A nanobody against an SMI1/KNR4 family protein

The target was an SMI1/KNR4 family protein from Bacillota. Its site spanned helices, strands and loops, with tyrosines lying among lysines and acidic residues.

The target sequence was: MKVKELEQKLIEINVPKDIYSILKGGLPIEQYCITKDGYNWEVYYSERGSKSGLKIFDDEDMACEYFYNKVAKYAK

The starting nanobody was: QLQLVESGGGLVQAGGSMRLSCAASGTISRLFIGWHRQAPGKQRELVAKIFRSRIYYDDSVKGRFTISRDNTKNTVYLQMNSLKVEDTAVYYCAAVNPPDLDEDYWGQGTQVTVSS

None of these binders was made or assayed, so every structure and binding effect is a prediction. Numbering is sequential along each chain, not by an antibody scheme. A script chose the mutations, each time applying them to the best design so far, the parent.

The first design changed Asp102 to Glu in the binder's CDR3, and predicted binding was essentially unchanged. The aspartate had hydrogen-bonded to target Tyr66, whereas the longer glutamate only grazed Tyr66 and Lys55, suggesting that this bond mattered little. The starting design remained the parent.

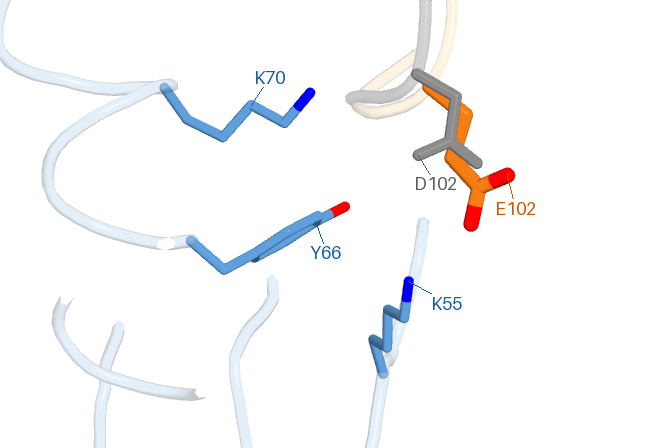
Asp102 to Glu, with the old side chain gray, the new one orange, and target Lys55, Tyr66 and Lys70 blue. Dashes in these pictures mark polar contacts in a single prediction; the text follows the consensus of the predictions, so the two can differ.

In CDR2, Arg52 to Phe was predicted to diminish binding greatly. The arginine had hydrogen-bonded to the backbone of target Glu30, which a phenyl ring cannot do. That loss was a plausible cause, although the variant could not be placed reliably on the target.

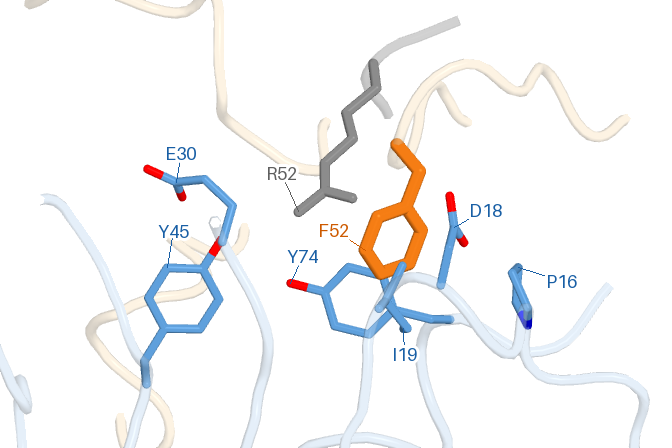
Arg52 to Phe, overlaid on the parent's pose, near target Asp18, Ile19 and Glu30.

Val96 to Tyr and Pro99 to Met, together in CDR3, underperformed badly in silico. The valine had rested against target Lys73, and the proline against target Tyr45 and Glu47. No dependable complex emerged, and either larger side chain might have been responsible.

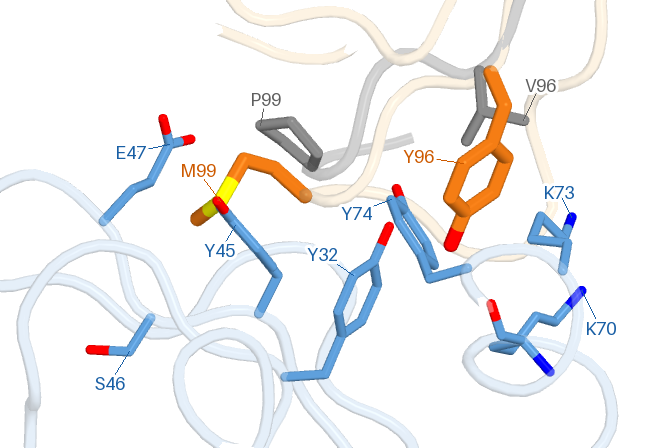
Val96 to Tyr and Pro99 to Met, overlaid on the parent's pose, near target Tyr45, Glu47 and Lys73.

With Pro99 to Arg alone, predicted binding was sharply reduced. Arginine might in principle have paired with target Glu47, but the binding mode became uncertain. Proline restricts its own backbone, so it may have been shaping the loop as well as touching the target.

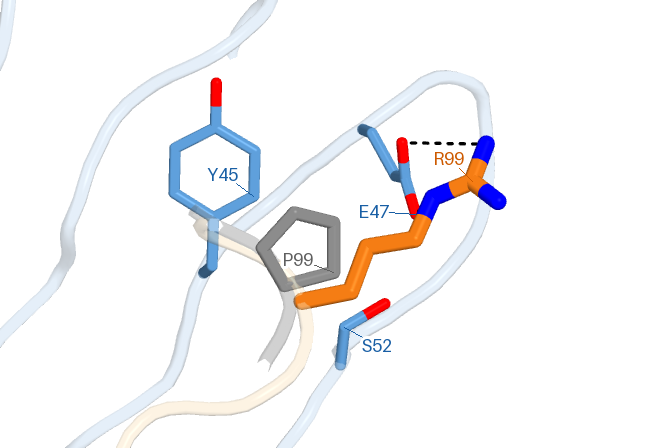
Pro99 to Arg, with target Tyr45, Glu47 and Ser52.

The next design combined Arg54 to His and Tyr56 to Ala in CDR2, and predicted binding improved. Histidine kept the arginine's contact with target Pro16, replaced its salt bridge to Asp18 with a hydrogen bond, and also reached Lys76. Alanine still touched target Lys76, as the tyrosine had, so that contact apparently needed no ring. Neither mutation could be credited alone, and both were carried forward.

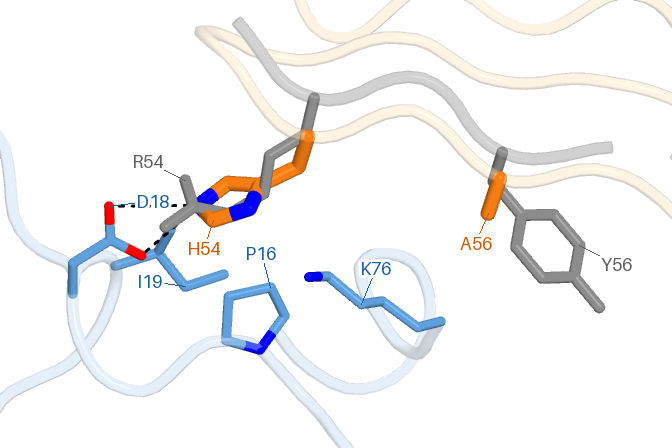
Arg54 to His and Tyr56 to Ala, with target Pro16, Asp18 and Lys76.

On that parent, His54 to Tyr was predicted to boost binding further. Tyrosine preserved the contacts with target Pro16 and Lys76 and the hydrogen bond to Asp18, and now also lay against Asp18. The larger ring probably covered this patch more fully while still offering a polar group. This design became the parent.

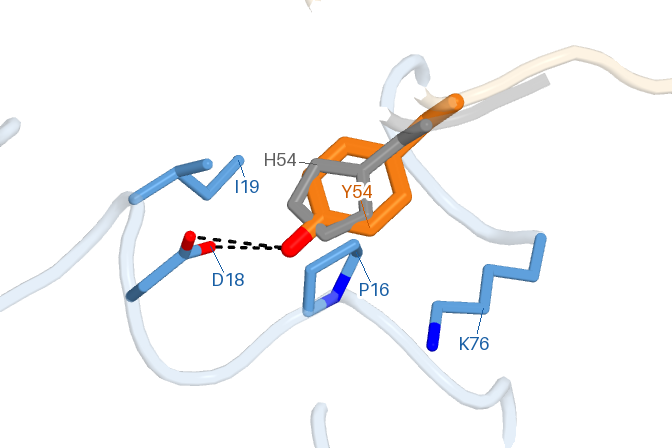
His54 to Tyr, beside target Pro16, Asp18 and Lys76.

Back in CDR3, Pro98 to Phe greatly reduced predicted binding. The proline had nestled against target Tyr32 and Tyr45, and the variant found no convincing placement. Proline rings sit well against aromatic faces, and phenylalanine may have been too bulky or changed the loop's shape.

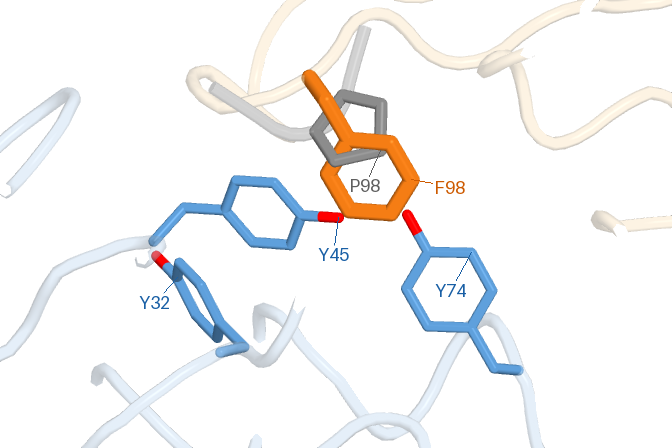
Pro98 to Phe, among target Tyr32, Tyr45 and Tyr74.

A design with Phe32 to Arg in CDR1 and Arg52 to Trp in CDR2 fell far below the parent in silico. Its geometry was unreliable, and the mutations' effects could not be separated. The phenylalanine had leaned on target Lys73 and Tyr74, where a positive charge might be repelled, while tryptophan may have been unable to reproduce the bond to the target's Glu30 backbone.

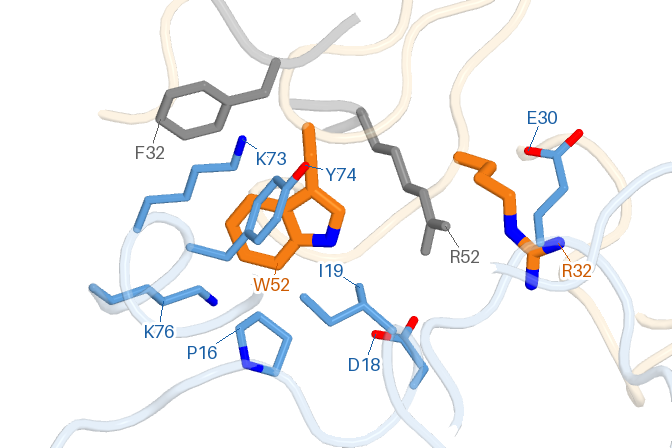
Phe32 to Arg and Arg52 to Trp, with target Glu30, Lys73 and Tyr74.

Lys49 to Leu in CDR2, paired with Pro99 to Tyr in CDR3, was predicted to diminish binding severely. The lysine had donated hydrogen bonds to the backbone of target Lys73 and Ala75, which leucine's side chain cannot do. But the proline beside target Tyr45 was gone too, and with no trustworthy structure the cause stayed open.

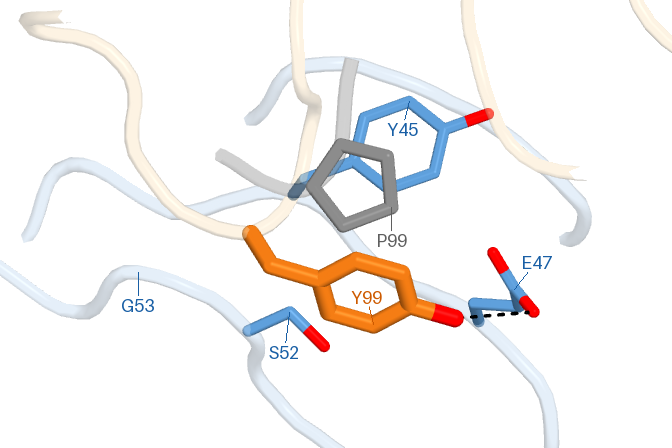
Pro99 to Tyr, with target Tyr45, Glu47 and Ser52.

For Val96 to Arg with Asp102 to Trp, both in CDR3, predicted binding was much reduced. In the parent, the valine touched target Lys73, while the aspartate bonded to target Tyr66 and formed a salt bridge with Lys70. Making the loop more positive beside these lysines may have hurt, as may the bulk, but the model was too uncertain to tell.

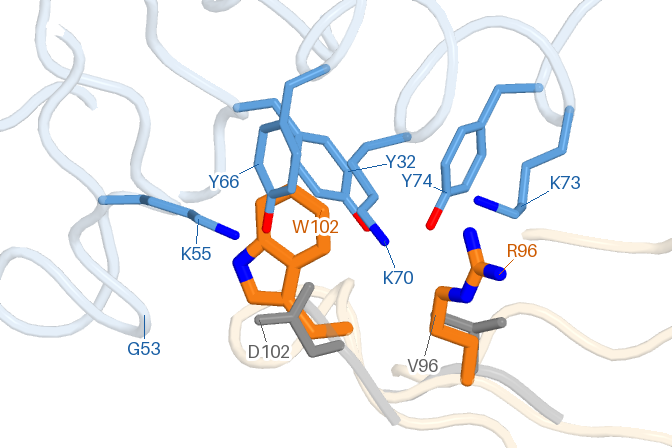
Val96 to Arg and Asp102 to Trp, overlaid on the parent's pose, near target Tyr66, Lys70 and Lys73.

Arg30 to Leu in CDR1 and Leu101 to Ser in CDR3 together underperformed by a wide margin in silico. The arginine had formed salt bridges with target Glu30 and Glu47. Binder Leu101 had lain against target Tyr32 and Gly53, its backbone bonded to Lys70. The variant had no well-defined binding mode, and lost charge pairing or lost hydrophobic contact could each have contributed.

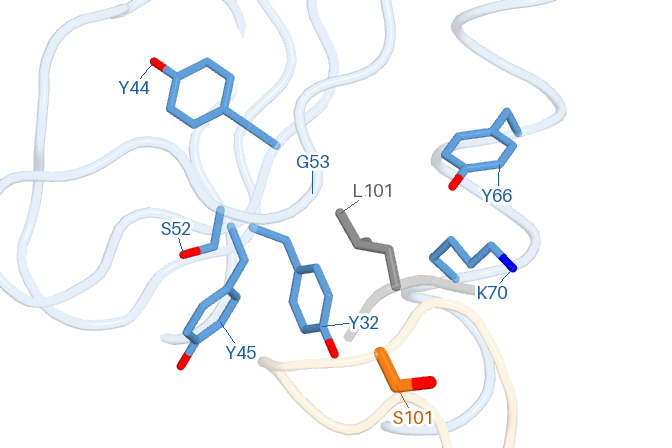
Leu101 to Ser, overlaid on the parent's pose, near target Tyr32, Gly53 and Lys70.

Then came Phe32 to Leu in CDR1, which outperformed the parent in silico. Like the ring before it, leucine met target Lys73 and Tyr74. Nearby, binder Val96 lost contact with Lys73, and binder Asp104 regained a salt bridge to it that the starting design had shown. The smaller hydrophobic side chain may have let that lysine settle differently. The mutation was kept.

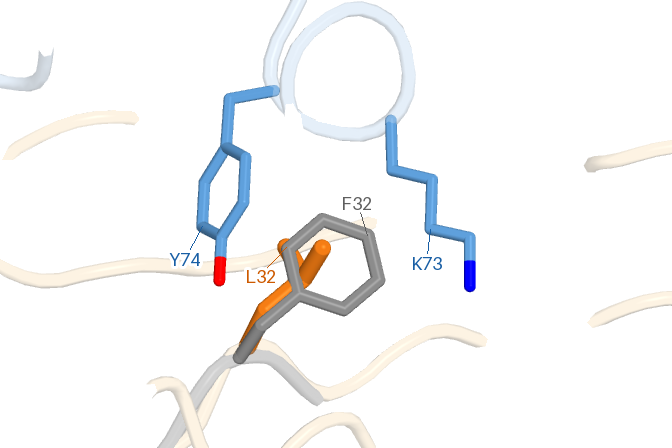
Phe32 to Leu, against target Lys73 and Tyr74.

Changing Leu101 to Ile in CDR3 reduced predicted binding. In the new parent, leucine sat among target Tyr32, Tyr44, Tyr45 and Tyr66. Isoleucine kept the backbone bond to target Lys70 and added packing against Gly53 and Lys70, but lost Tyr45. Its branch lies closer to the backbone, which probably suited this aromatic cluster less well.

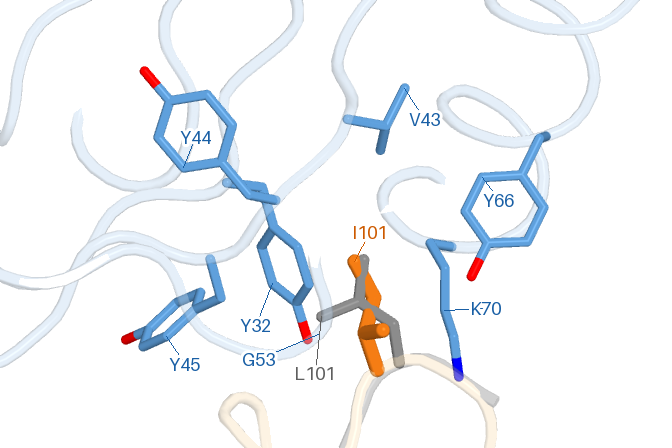
Leu101 to Ile, among target Tyr32, Tyr44, Tyr45 and Tyr66.

Further along CDR3, Asp104 to Tyr was predicted to diminish binding strongly. The salt bridge to target Lys73 gave way to a glancing contact. Binder Val96 returned to that lysine, while binder Leu101 lost target Tyr44. A neutral ring seemed a poor substitute for the charge pair.

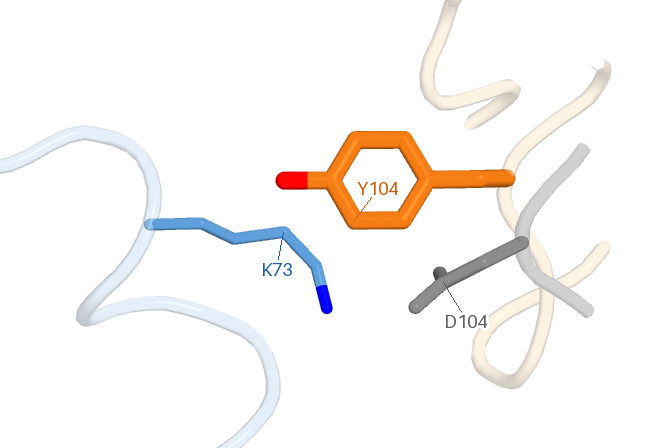
Asp104 to Tyr, beside target Lys73.

Arg30 to Thr in CDR1 left predicted binding about the same. Threonine made no lasting contact, giving up the salt bridges to target Glu30 and Glu47. The arginine had also been close to target Arg48, so repulsion may have offset its attractions. The parent was retained.

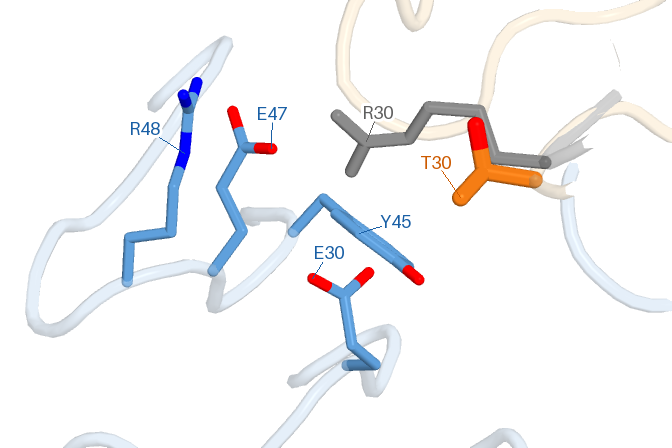
Arg30 to Thr, with target Glu30, Glu47 and Arg48.

With Pro98 to Met in CDR3, predicted binding dropped steeply. Methionine abandoned the proline's place on target Tyr32 and Tyr45 and merely brushed Glu47 and Ser52. Binder Pro99 also lost target Glu47, and binder Leu101 lost target Tyr44. Together with the phenylalanine result, this suggested that Pro98 held its neighbours in position.

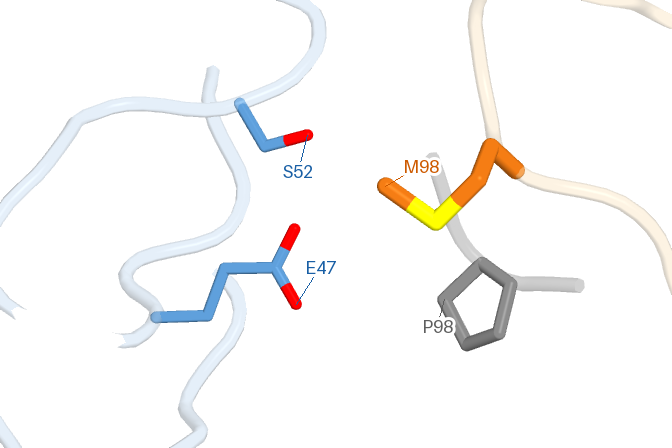
Pro98 to Met, with the parent overlaid on the new pose, near target Glu47 and Ser52.

In CDR2, Phe51 to Tyr performed on a par with the parent in silico. Either ring rested on target Tyr74, and the added hydroxyl gained no new contact. Phenylalanine stayed.

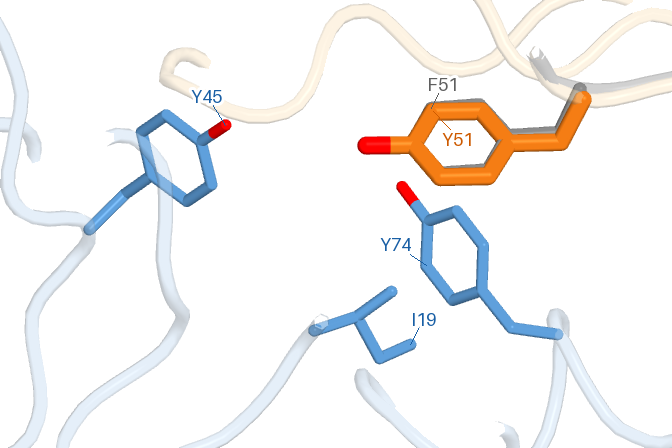
Phe51 to Tyr, with target Ile19, Tyr45 and Tyr74.

Combining Leu32 to Phe in CDR1 with Phe51 to Leu in CDR2 heavily reduced predicted binding. Both positions had touched target Tyr74, and the variant could not be positioned with confidence. Because an earlier parent with Phe32 differed from this design only at position 51, losing that ring probably did much of the damage.

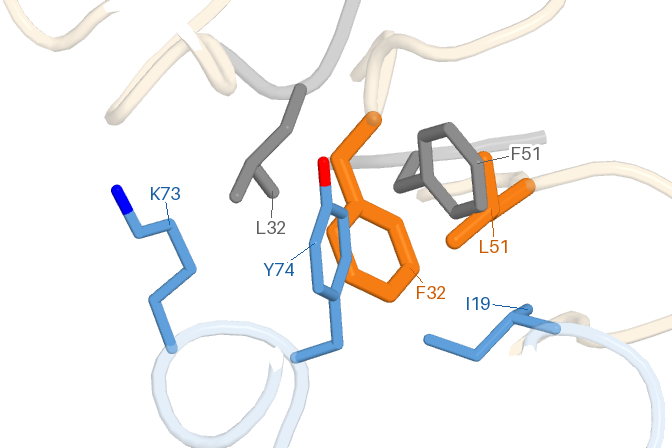
Leu32 to Phe and Phe51 to Leu, with target Ile19, Lys73 and Tyr74.

Phe51 to Met, on its own, greatly underperformed in silico. Methionine still touched target Tyr74, and both it and binder Arg52 gained contact with target Ile19, so the contacts did not explain the loss. The pattern across the variants nevertheless pointed to a preference for an aromatic ring here.

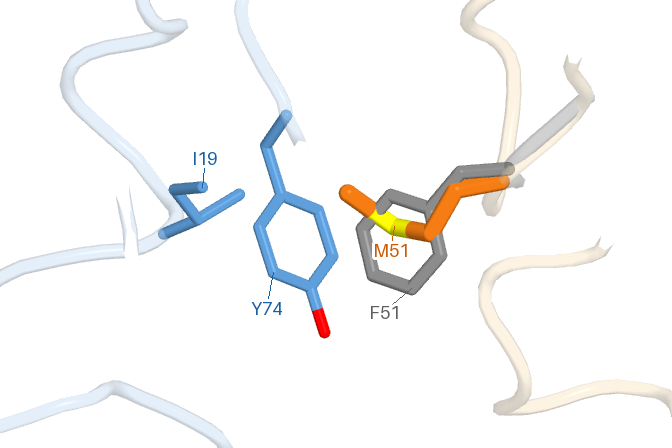
Phe51 to Met, with target Ile19 and Tyr74.

The best design overall carried Phe32 to Leu, Arg54 to Tyr (by way of histidine) and Tyr56 to Ala. Its predicted binding was greatly improved over the start, and its interface was modelled with confidence.

Its sequence was: QLQLVESGGGLVQAGGSMRLSCAASGTISRLLIGWHRQAPGKQRELVAKIFRSYIAYDDSVKGRFTISRDNTKNTVYLQMNSLKVEDTAVYYCAAVNPPDLDEDYWGQGTQVTVSS

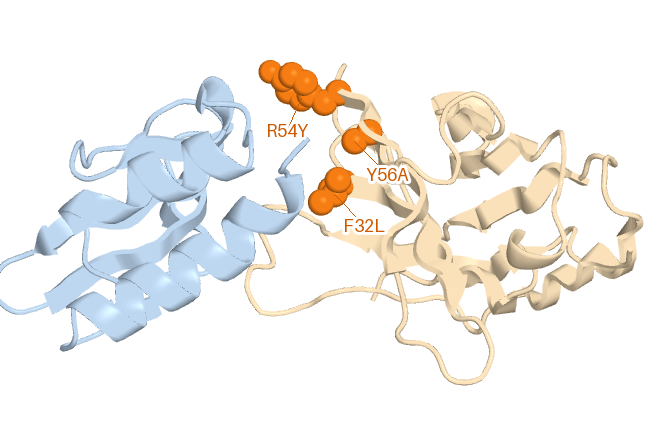
The final complex, with the target pale blue, the binder pale orange, and side chains that differ from the start as orange spheres.

So what did this target want from a binder? In CDR3, the predictions favored Pro98, Pro99 and Leu101 against the target's tyrosine cluster, and an acidic residue at 104 facing target Lys73. Around target Tyr74, they favored leucine over phenylalanine at binder position 32 and an aromatic ring at 51. Near target Pro16, Asp18 and Lys76, they favored a hydrogen-bonding tyrosine at 54, with alanine sufficient at 56. They also favored keeping binder Arg52, which ended up paired with target Asp18 as well as the Glu30 backbone, and perhaps binder Lys49, though it was never changed alone.

Binder position 30 tolerated threonine, and 102 tolerated glutamate. The changes to avoid, by these predictions, were replacing the CDR3 prolines, altering the branching at 101, removing the ring at 51, and trading the charged side chains at 52 or 104 for aromatic ones.